# Substitutions in a nanobody against UPF0179 protein Mpal_0949

The starting design is a 120-residue nanobody: DVQLVESGGGLVQAGGSLRLSCAASGFYFFIEYMYWGRQAPGKGREWVSGIRLYRDDTAYASSVKGRFTISRDNAKNTLYLQMNNLKPEDTALYYCARVISTFYGTIDYWGQGTQVTVSS

Its target is UPF0179 protein Mpal_0949 from Methanosphaerula palustris: MAEIKSKVTLIGAMLARPGLEFIYEGELPACEQCKVRKACNNLKVGRKYRVLSIRATVHGCSVHLNGACAVEIVESPMVGLIKADLAIANSRILPDLSCTQSECKSYPLCHPDGVVSGERYMVSEVLGNAPDHCDKGRSLKLVELLPI

Computed backbone of the complex, before any changes:
């Protein structure tokens, strides 16, 4: 069976709750002199992560309100819409983020959190039909995407 | 505006069942992570159960696992909690919640809650 790749990191204590997700935003200037800098900043900028468990002690932090907490995390699959003819499990795709219809009900799924422009993703699961109509008339499928 | 309206609470005898509902509006329900929490008199808020709404990715507090079932109807923007084999210690104000998470913090939106009282 495939092993789940998890790691330990420090995140803000308010975010340290099982099941919550976040997009890692990178270091801030205040982090440059921090004793735990590498433990807080061992993630890829712009990637989505899910908290699996809370490990430990709250650490003082000038960035996170109420300090930082050690957690176990995993990179989270993104959920989004892609053209139906590309929605093949285990295939590799380059997501099309070019749609500008920001008022469309499906817009959040056409611009999924954690998907970086210009990067390839594996279709890890085809979930089914789009939950809402595409304002541009495209035939879209709901999928889960994992970074390659 | 985000609105969460809980219903379905009431008085029930131990061993009984209730089904709670949470009507949600003001946000795109389908992609959310939502949860039920409860607060007993004189105690802090306790997380009870959570679900990622686009699939059945559910989790439960150990105190309710096997007795409570979280579910939803995405077409109705409604979250549910089926509570079976209720015990007096389940007596609490039950609320549903939506969480907005960023790397720097969270904002939780709670409804007013619905009272569940379990008599012996």
């Amino acid at each position: 069976m495939a092993e789940i790749k998890s790691k330990v990191t420090l995140i803000g204590a308010m975010l340290a709750r099982p099941g919550l997700e976040f997009i890692y935003e990178g270091e801030l200037p205040a982090c440059e002199q921090c004793k735990v800098r590498k433990a807080c900043n061992n993630l890829k900028v712009g990637r989505k992560y899910r908290v699996l468990s809370i490990r430990a002690t709250v650490h003082g932090c000038s960035v996170h309100l109420n300090g930082a907490c050690a957690v176990e995390i995993v990179e989270s699959p993104m959920v989004g819409l892609i053209k139906a003819d590309l929605a093949i499990a285990n295939s590799r795709i380059l997501p099309d983020l070019s749609c500008t219809q920001s008022e469309c009900k499906s817009y959040p799924l056409c611009h999924p959190d954690g998907v970086v422009s210009g990067e390839r993703y594996m279709v890890s699961e085809v979930l089914g039909n789009a939950p809402d109509h595409c304002d541009k008339g495209r035939s879209l499928k709901l999928v889960e995407l994992l970074p390659i | 505006d985000v609105q969460l309206v809980e219903s379905g609470g009431g008085l029930v005898q131990a061993g009984g069942s209730l089904r709670l509902s949470c009507a949600a509006s003001g946000f795109y329900f389908f992609i959310e992570y939502m949860y039920w929490g409860r607060q007993a008199p004189g105690k802090g808020r306790e997380w009870v159960s959570g679900i990622r709404l686009y699939r059945d990715d559910t989790a439960y507090a150990s105190s309710v696992k096997g007795r409570f079932t979280i579910s939803r109807d995405n077409a109705k923007n409604t979250l549910y909690l089926q509570m079976n084999n209720l015990k007096p210690e389940d007596t609490a104000l039950y609320y549903c919640a939506r969480v907005i998470s960023t790397f720097y913090g969270t904002i939780d939106y709670w409804g007013q809650g619905t009272q569940v009282t379990v008599s012996s």

Every structure and change in binding here is computed, not measured. Numbering is sequential along each chain and follows no antibody scheme.

All three binder loops meet the target. In CDR1, Tyr28, Phe30 and Ile31 gather around target Leu109. In CDR2, Arg52, Arg55 and Asp57 form salt bridges. In CDR3, Phe103 and Tyr104 rest against target His64, while Thr106 and Asp108 engage target Arg17. Each mutant is made from, and compared with, the best design so far, called the parent.

1. The R52E form of the binder is predicted to grip the target far less tightly. Arg52 forms a salt bridge with target Glu21 and a hydrogen bond to the backbone of target Gly19, whereas the mutant cannot be placed reliably. Repulsion between the new carboxylate and target Glu21 is a plausible cause.

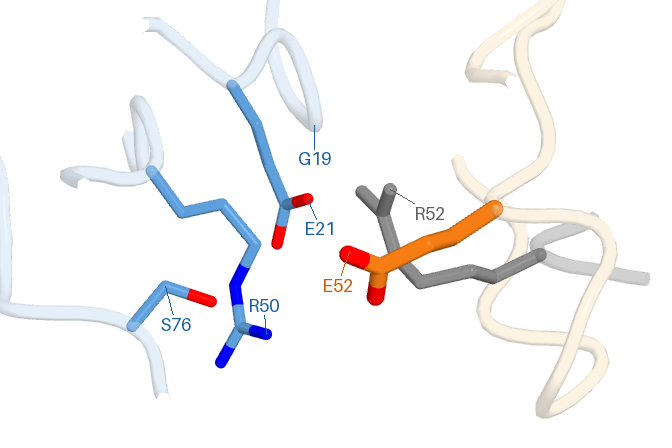
R52E near target Gly19, Glu21 and Arg50, with the old side chain gray, the new one orange and target residues blue. The close-ups each come from a single predicted structure, whose polar contacts are dashed; the text follows the consensus of the predictions, so the two can differ.

2. According to the structural model, R52H with T106L decreases binding. His52 keeps a hydrogen bond to target Glu21 in place of the salt bridge. Leu106 lies against target Met14 and Leu15 but lacks threonine's hydrogen bond to target Arg17. Either substitution could be responsible, and neither is kept.

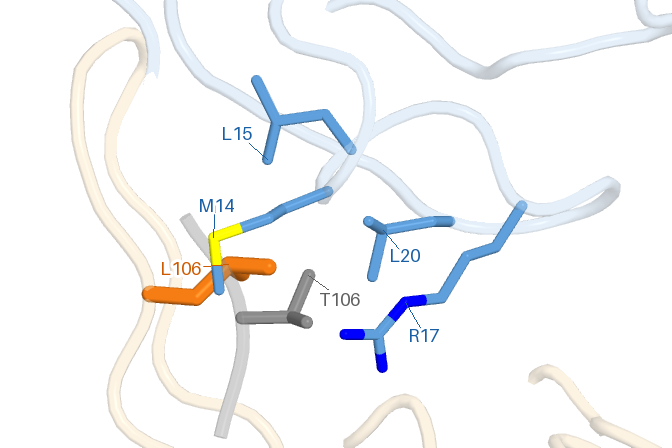
T106L beside target Met14, Leu15 and Arg17.

3. Carrying F103Y, the modelled complex appears slightly more stable, and this mutant becomes the parent. The ring stays against target Phe22, Tyr24 and His64 and now also reaches target Glu25. Tyrosine seems to preserve the aromatic fit while offering a polar tip to a polar neighbor.

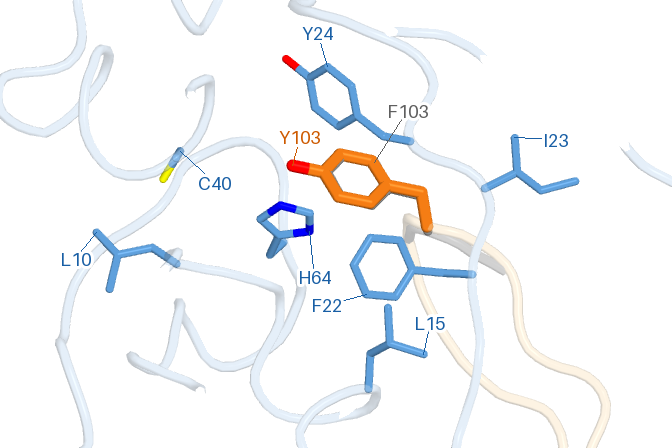
F103Y among target Phe22, Tyr24, Cys40 and His64.

4. With T102S, the binder is predicted to underperform the parent. Thr102 only grazes target Leu15 and Phe22, and serine is similarly peripheral. New hydrogen bonds even appear elsewhere, so the contacts do not explain the decline.

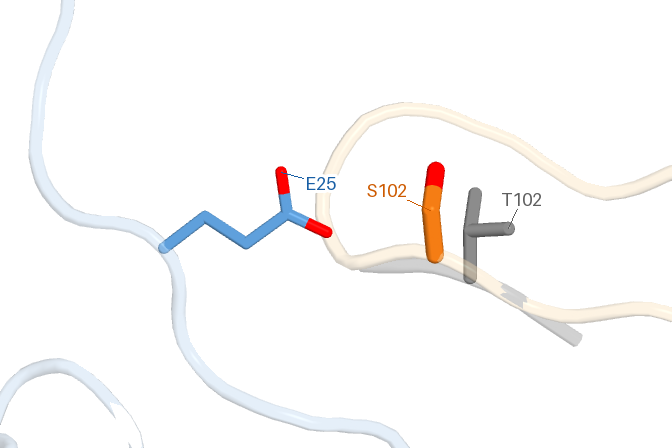
T102S near target Glu25.

5. The D108Y form is expected to hold the target far less tightly. Asp108 makes a salt bridge with target Arg17, while the neutral tyrosine finds no stable partner. Binder Phe30 also leaves target Leu109 and Pro131. Losing the charge pair is the likeliest cost.

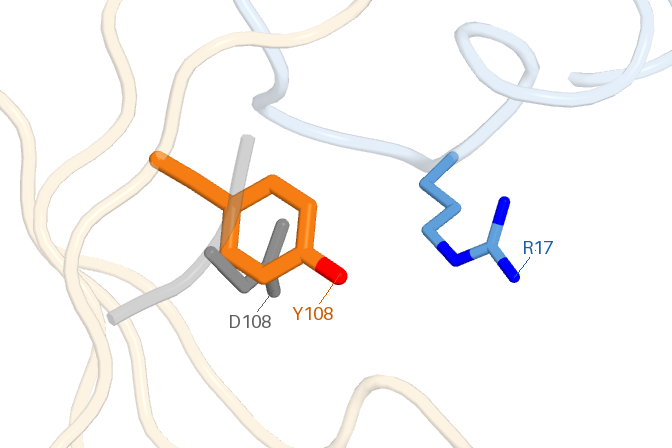
D108Y beside target Arg17.

6. In the model, Y54N leaves binding about the same, and the parent stays. Tyr54 lies against target Val79 and Leu127 and hydrogen-bonds to target Glu144; the shorter asparagine merely brushes that valine. A residue can look well connected and still apparently contribute little.

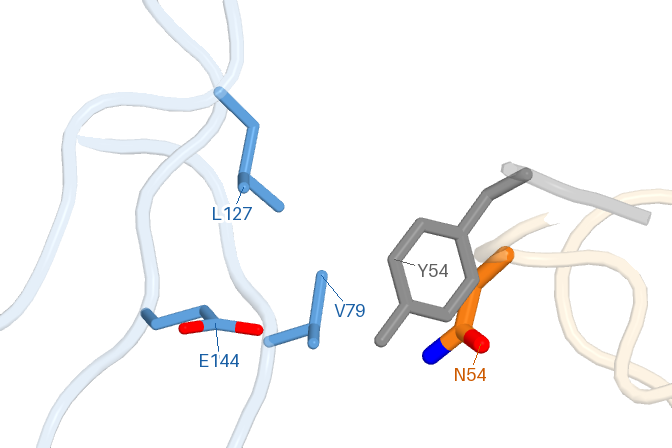
Y54N near target Val79, Leu127 and Glu144.

7. Carrying R52G, S101A and T106A, the computed complex appears about as stable as the parent's, and none is adopted. Gly52 gives up the salt bridge to target Glu21, which binder Leu53 now contacts. Ala101 remains marginal, and Ala106 meets target Met14 but loses the hydrogen bond to target Arg17. Arg52 looks dispensable, although combined substitutions can hide offsetting effects.

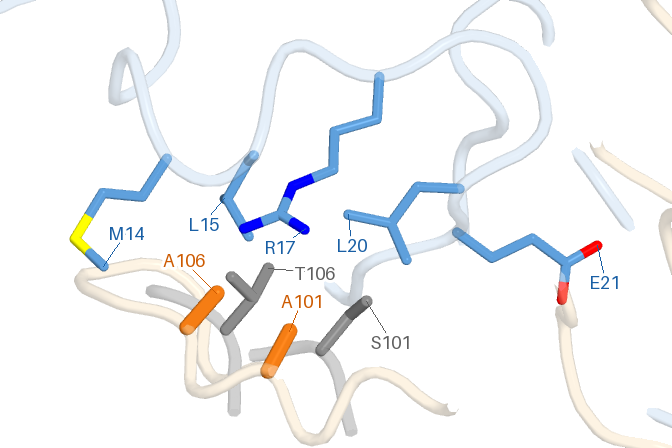
T106A and S101A near target Met14, Leu15, Arg17 and Leu20.

8. With R52K and Y103K, predicted binding falls far below the parent's. No trustworthy placement emerges, so the new contacts are unknown. Lysine preserves the charge at position 52, but at 103 it removes the ring that fits against target Phe22, Tyr24 and His64. That makes Y103K the stronger suspect, though it is not tested alone.

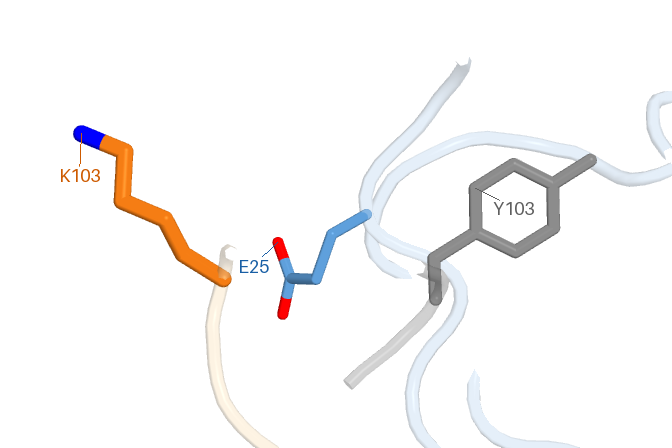
Y103K near target Glu25, with the old binder laid onto the new pose.

9. The Y104H form is predicted to grip far less tightly. Tyr104 sits against target Glu25, Leu28, Val63 and His64, but with histidine the binder has no dependable docking position. The smaller, more polar ring probably covers this partly hydrophobic patch poorly.

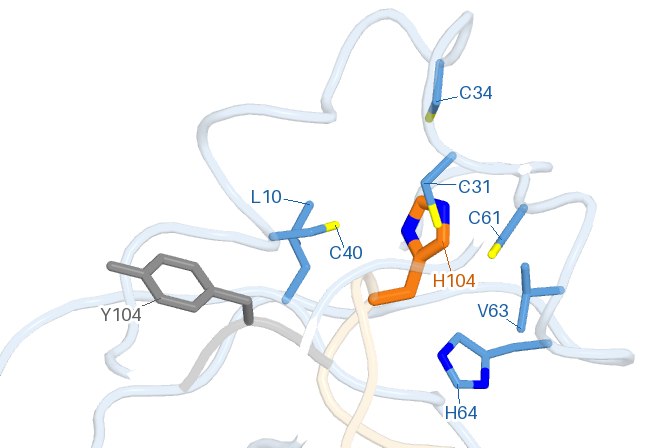
Y104H near target Cys40, Val63 and His64, with the old binder laid onto the new pose.

10. According to the model, D108W decreases binding. Tryptophan forfeits the salt bridge to target Arg17 and only skims target Leu20. As with tyrosine here, aromatic bulk seems a poor replacement for a matched charge.

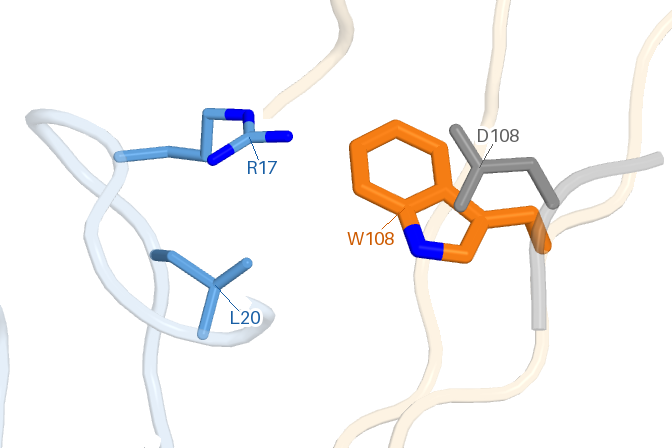
D108W beside target Arg17 and Leu20.

11. Carrying I31L and S101A, the modelled complex appears more stable, and both pass into the parent. Leu31 retains contact with target Leu109 and adds target Pro108. Ala101 settles against target Leu20, which serine only brushed. Better nonpolar packing is a reasonable explanation, but the credit cannot be divided between them.

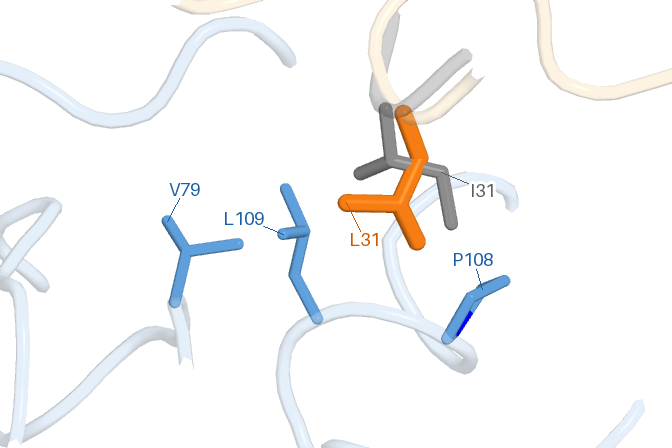
I31L near target Val79, Pro108 and Leu109.

12. With R52G alone, the binder is predicted to perform like the parent, which is retained. Here Arg52 pairs with target Glu21 and hydrogen-bonds to target Ser76, but also lies close to the positive target Arg50. Glycine sheds both attraction and repulsion, which may roughly cancel. This suggests that R52E suffers from its added acid more than from the missing arginine.

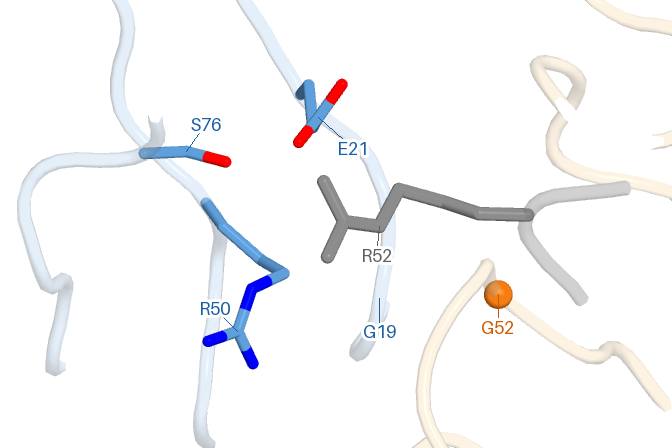
R52G near target Gly19, Glu21, Arg50 and Ser76.

13. The form combining R52G, L53N and T102S is predicted to grip slightly more tightly and becomes the parent. Gly52 again drops the salt bridge, but Asn53 hydrogen-bonds to target Glu21, whereas Leu53 had no lasting contact. Ser102 stays peripheral. Since R52G alone is neutral and T102S is unfavorable in an earlier parent, the new bond may supply the gain, though no mutant isolates it.

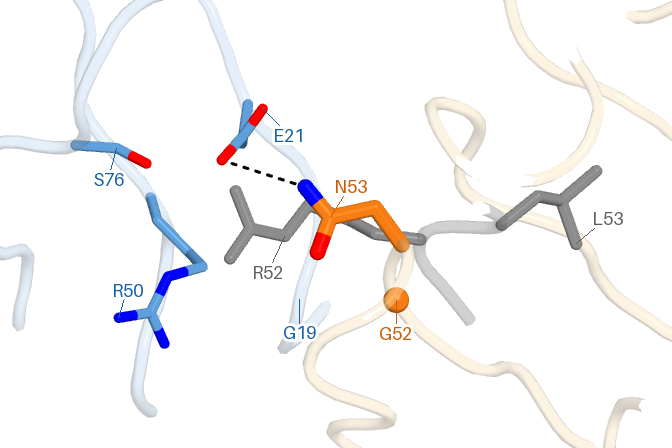
R52G and L53N near target Gly19, Glu21 and Arg50.

14. In the model, G105L leaves binding essentially unaffected and is not kept. Gly105 lightly touches target Met14 and Leu15, while leucine makes no persistent contact. Its extra hydrophobic surface apparently goes unused.

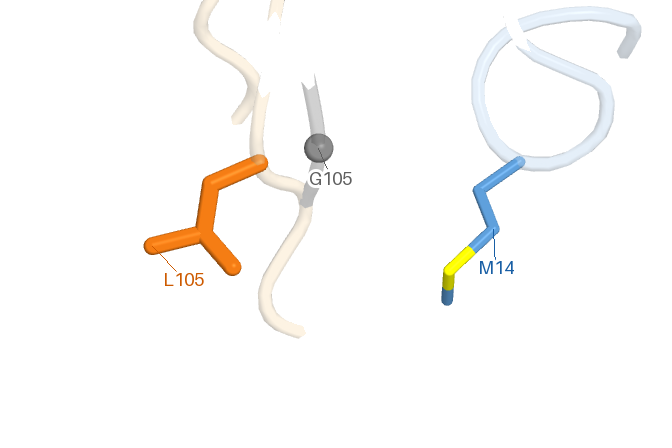
G105L near target Met14.

15. Carrying T106A, the computed complex is probably less stable, so threonine stays. Alanine still contacts target Met14 but has no hydroxyl to hydrogen-bond with target Arg17, a possible cause. The same substitution appears in mutant 7 without net loss, so its cost may depend on context.

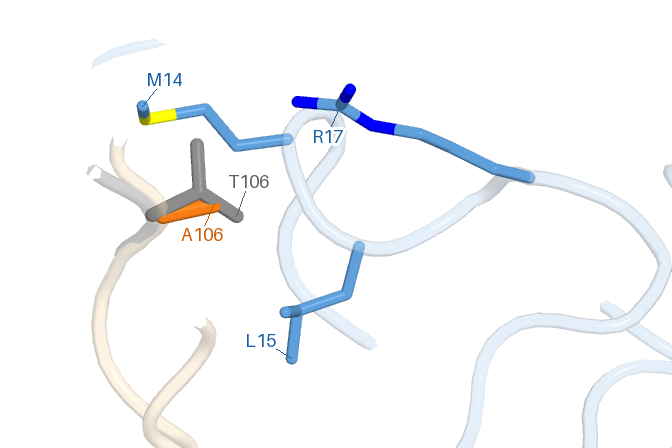
T106A beside target Met14, Leu15 and Arg17.

The best design is mutant 13, which carries I31L, R52G, L53N, S101A, T102S and F103Y. It is predicted to bind far better than the start, with a confidently modelled interface.

Its sequence is: DVQLVESGGGLVQAGGSLRLSCAASGFYFFLEYMYWGRQAPGKGREWVSGIGNYRDDTAYASSVKGRFTISRDNAKNTLYLQMNNLKPEDTALYYCARVIASYYGTIDYWGQGTQVTVSS

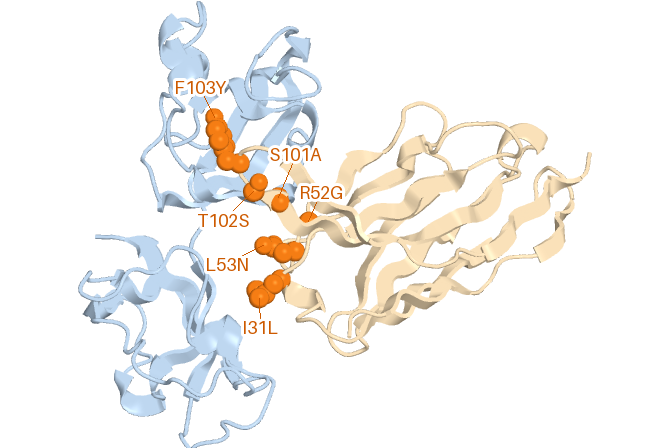
The final complex, with the target pale blue, the binder pale orange and side chains that differ from the start as orange spheres.

For this target, the predictions favor a binder anchored through CDR3. They call for an aromatic ring at 103, preferably tyrosine, against target Phe22, Tyr24 and His64; tyrosine at 104 against target Leu28 and Val63; and aspartate at 108 to pair with target Arg17, probably supported by binder Thr106. Leucine at 31 and alanine at 101 are favored together, bringing nonpolar side chains to nonpolar surfaces. Near target Glu21, either arginine at 52 or glycine there with asparagine at 53 serves, while binder positions 54 and 105 tolerate the substitutions tried. The predictions argue against an acid at 52, histidine at 104, large aromatics at 108 and, less directly, lysine at 103.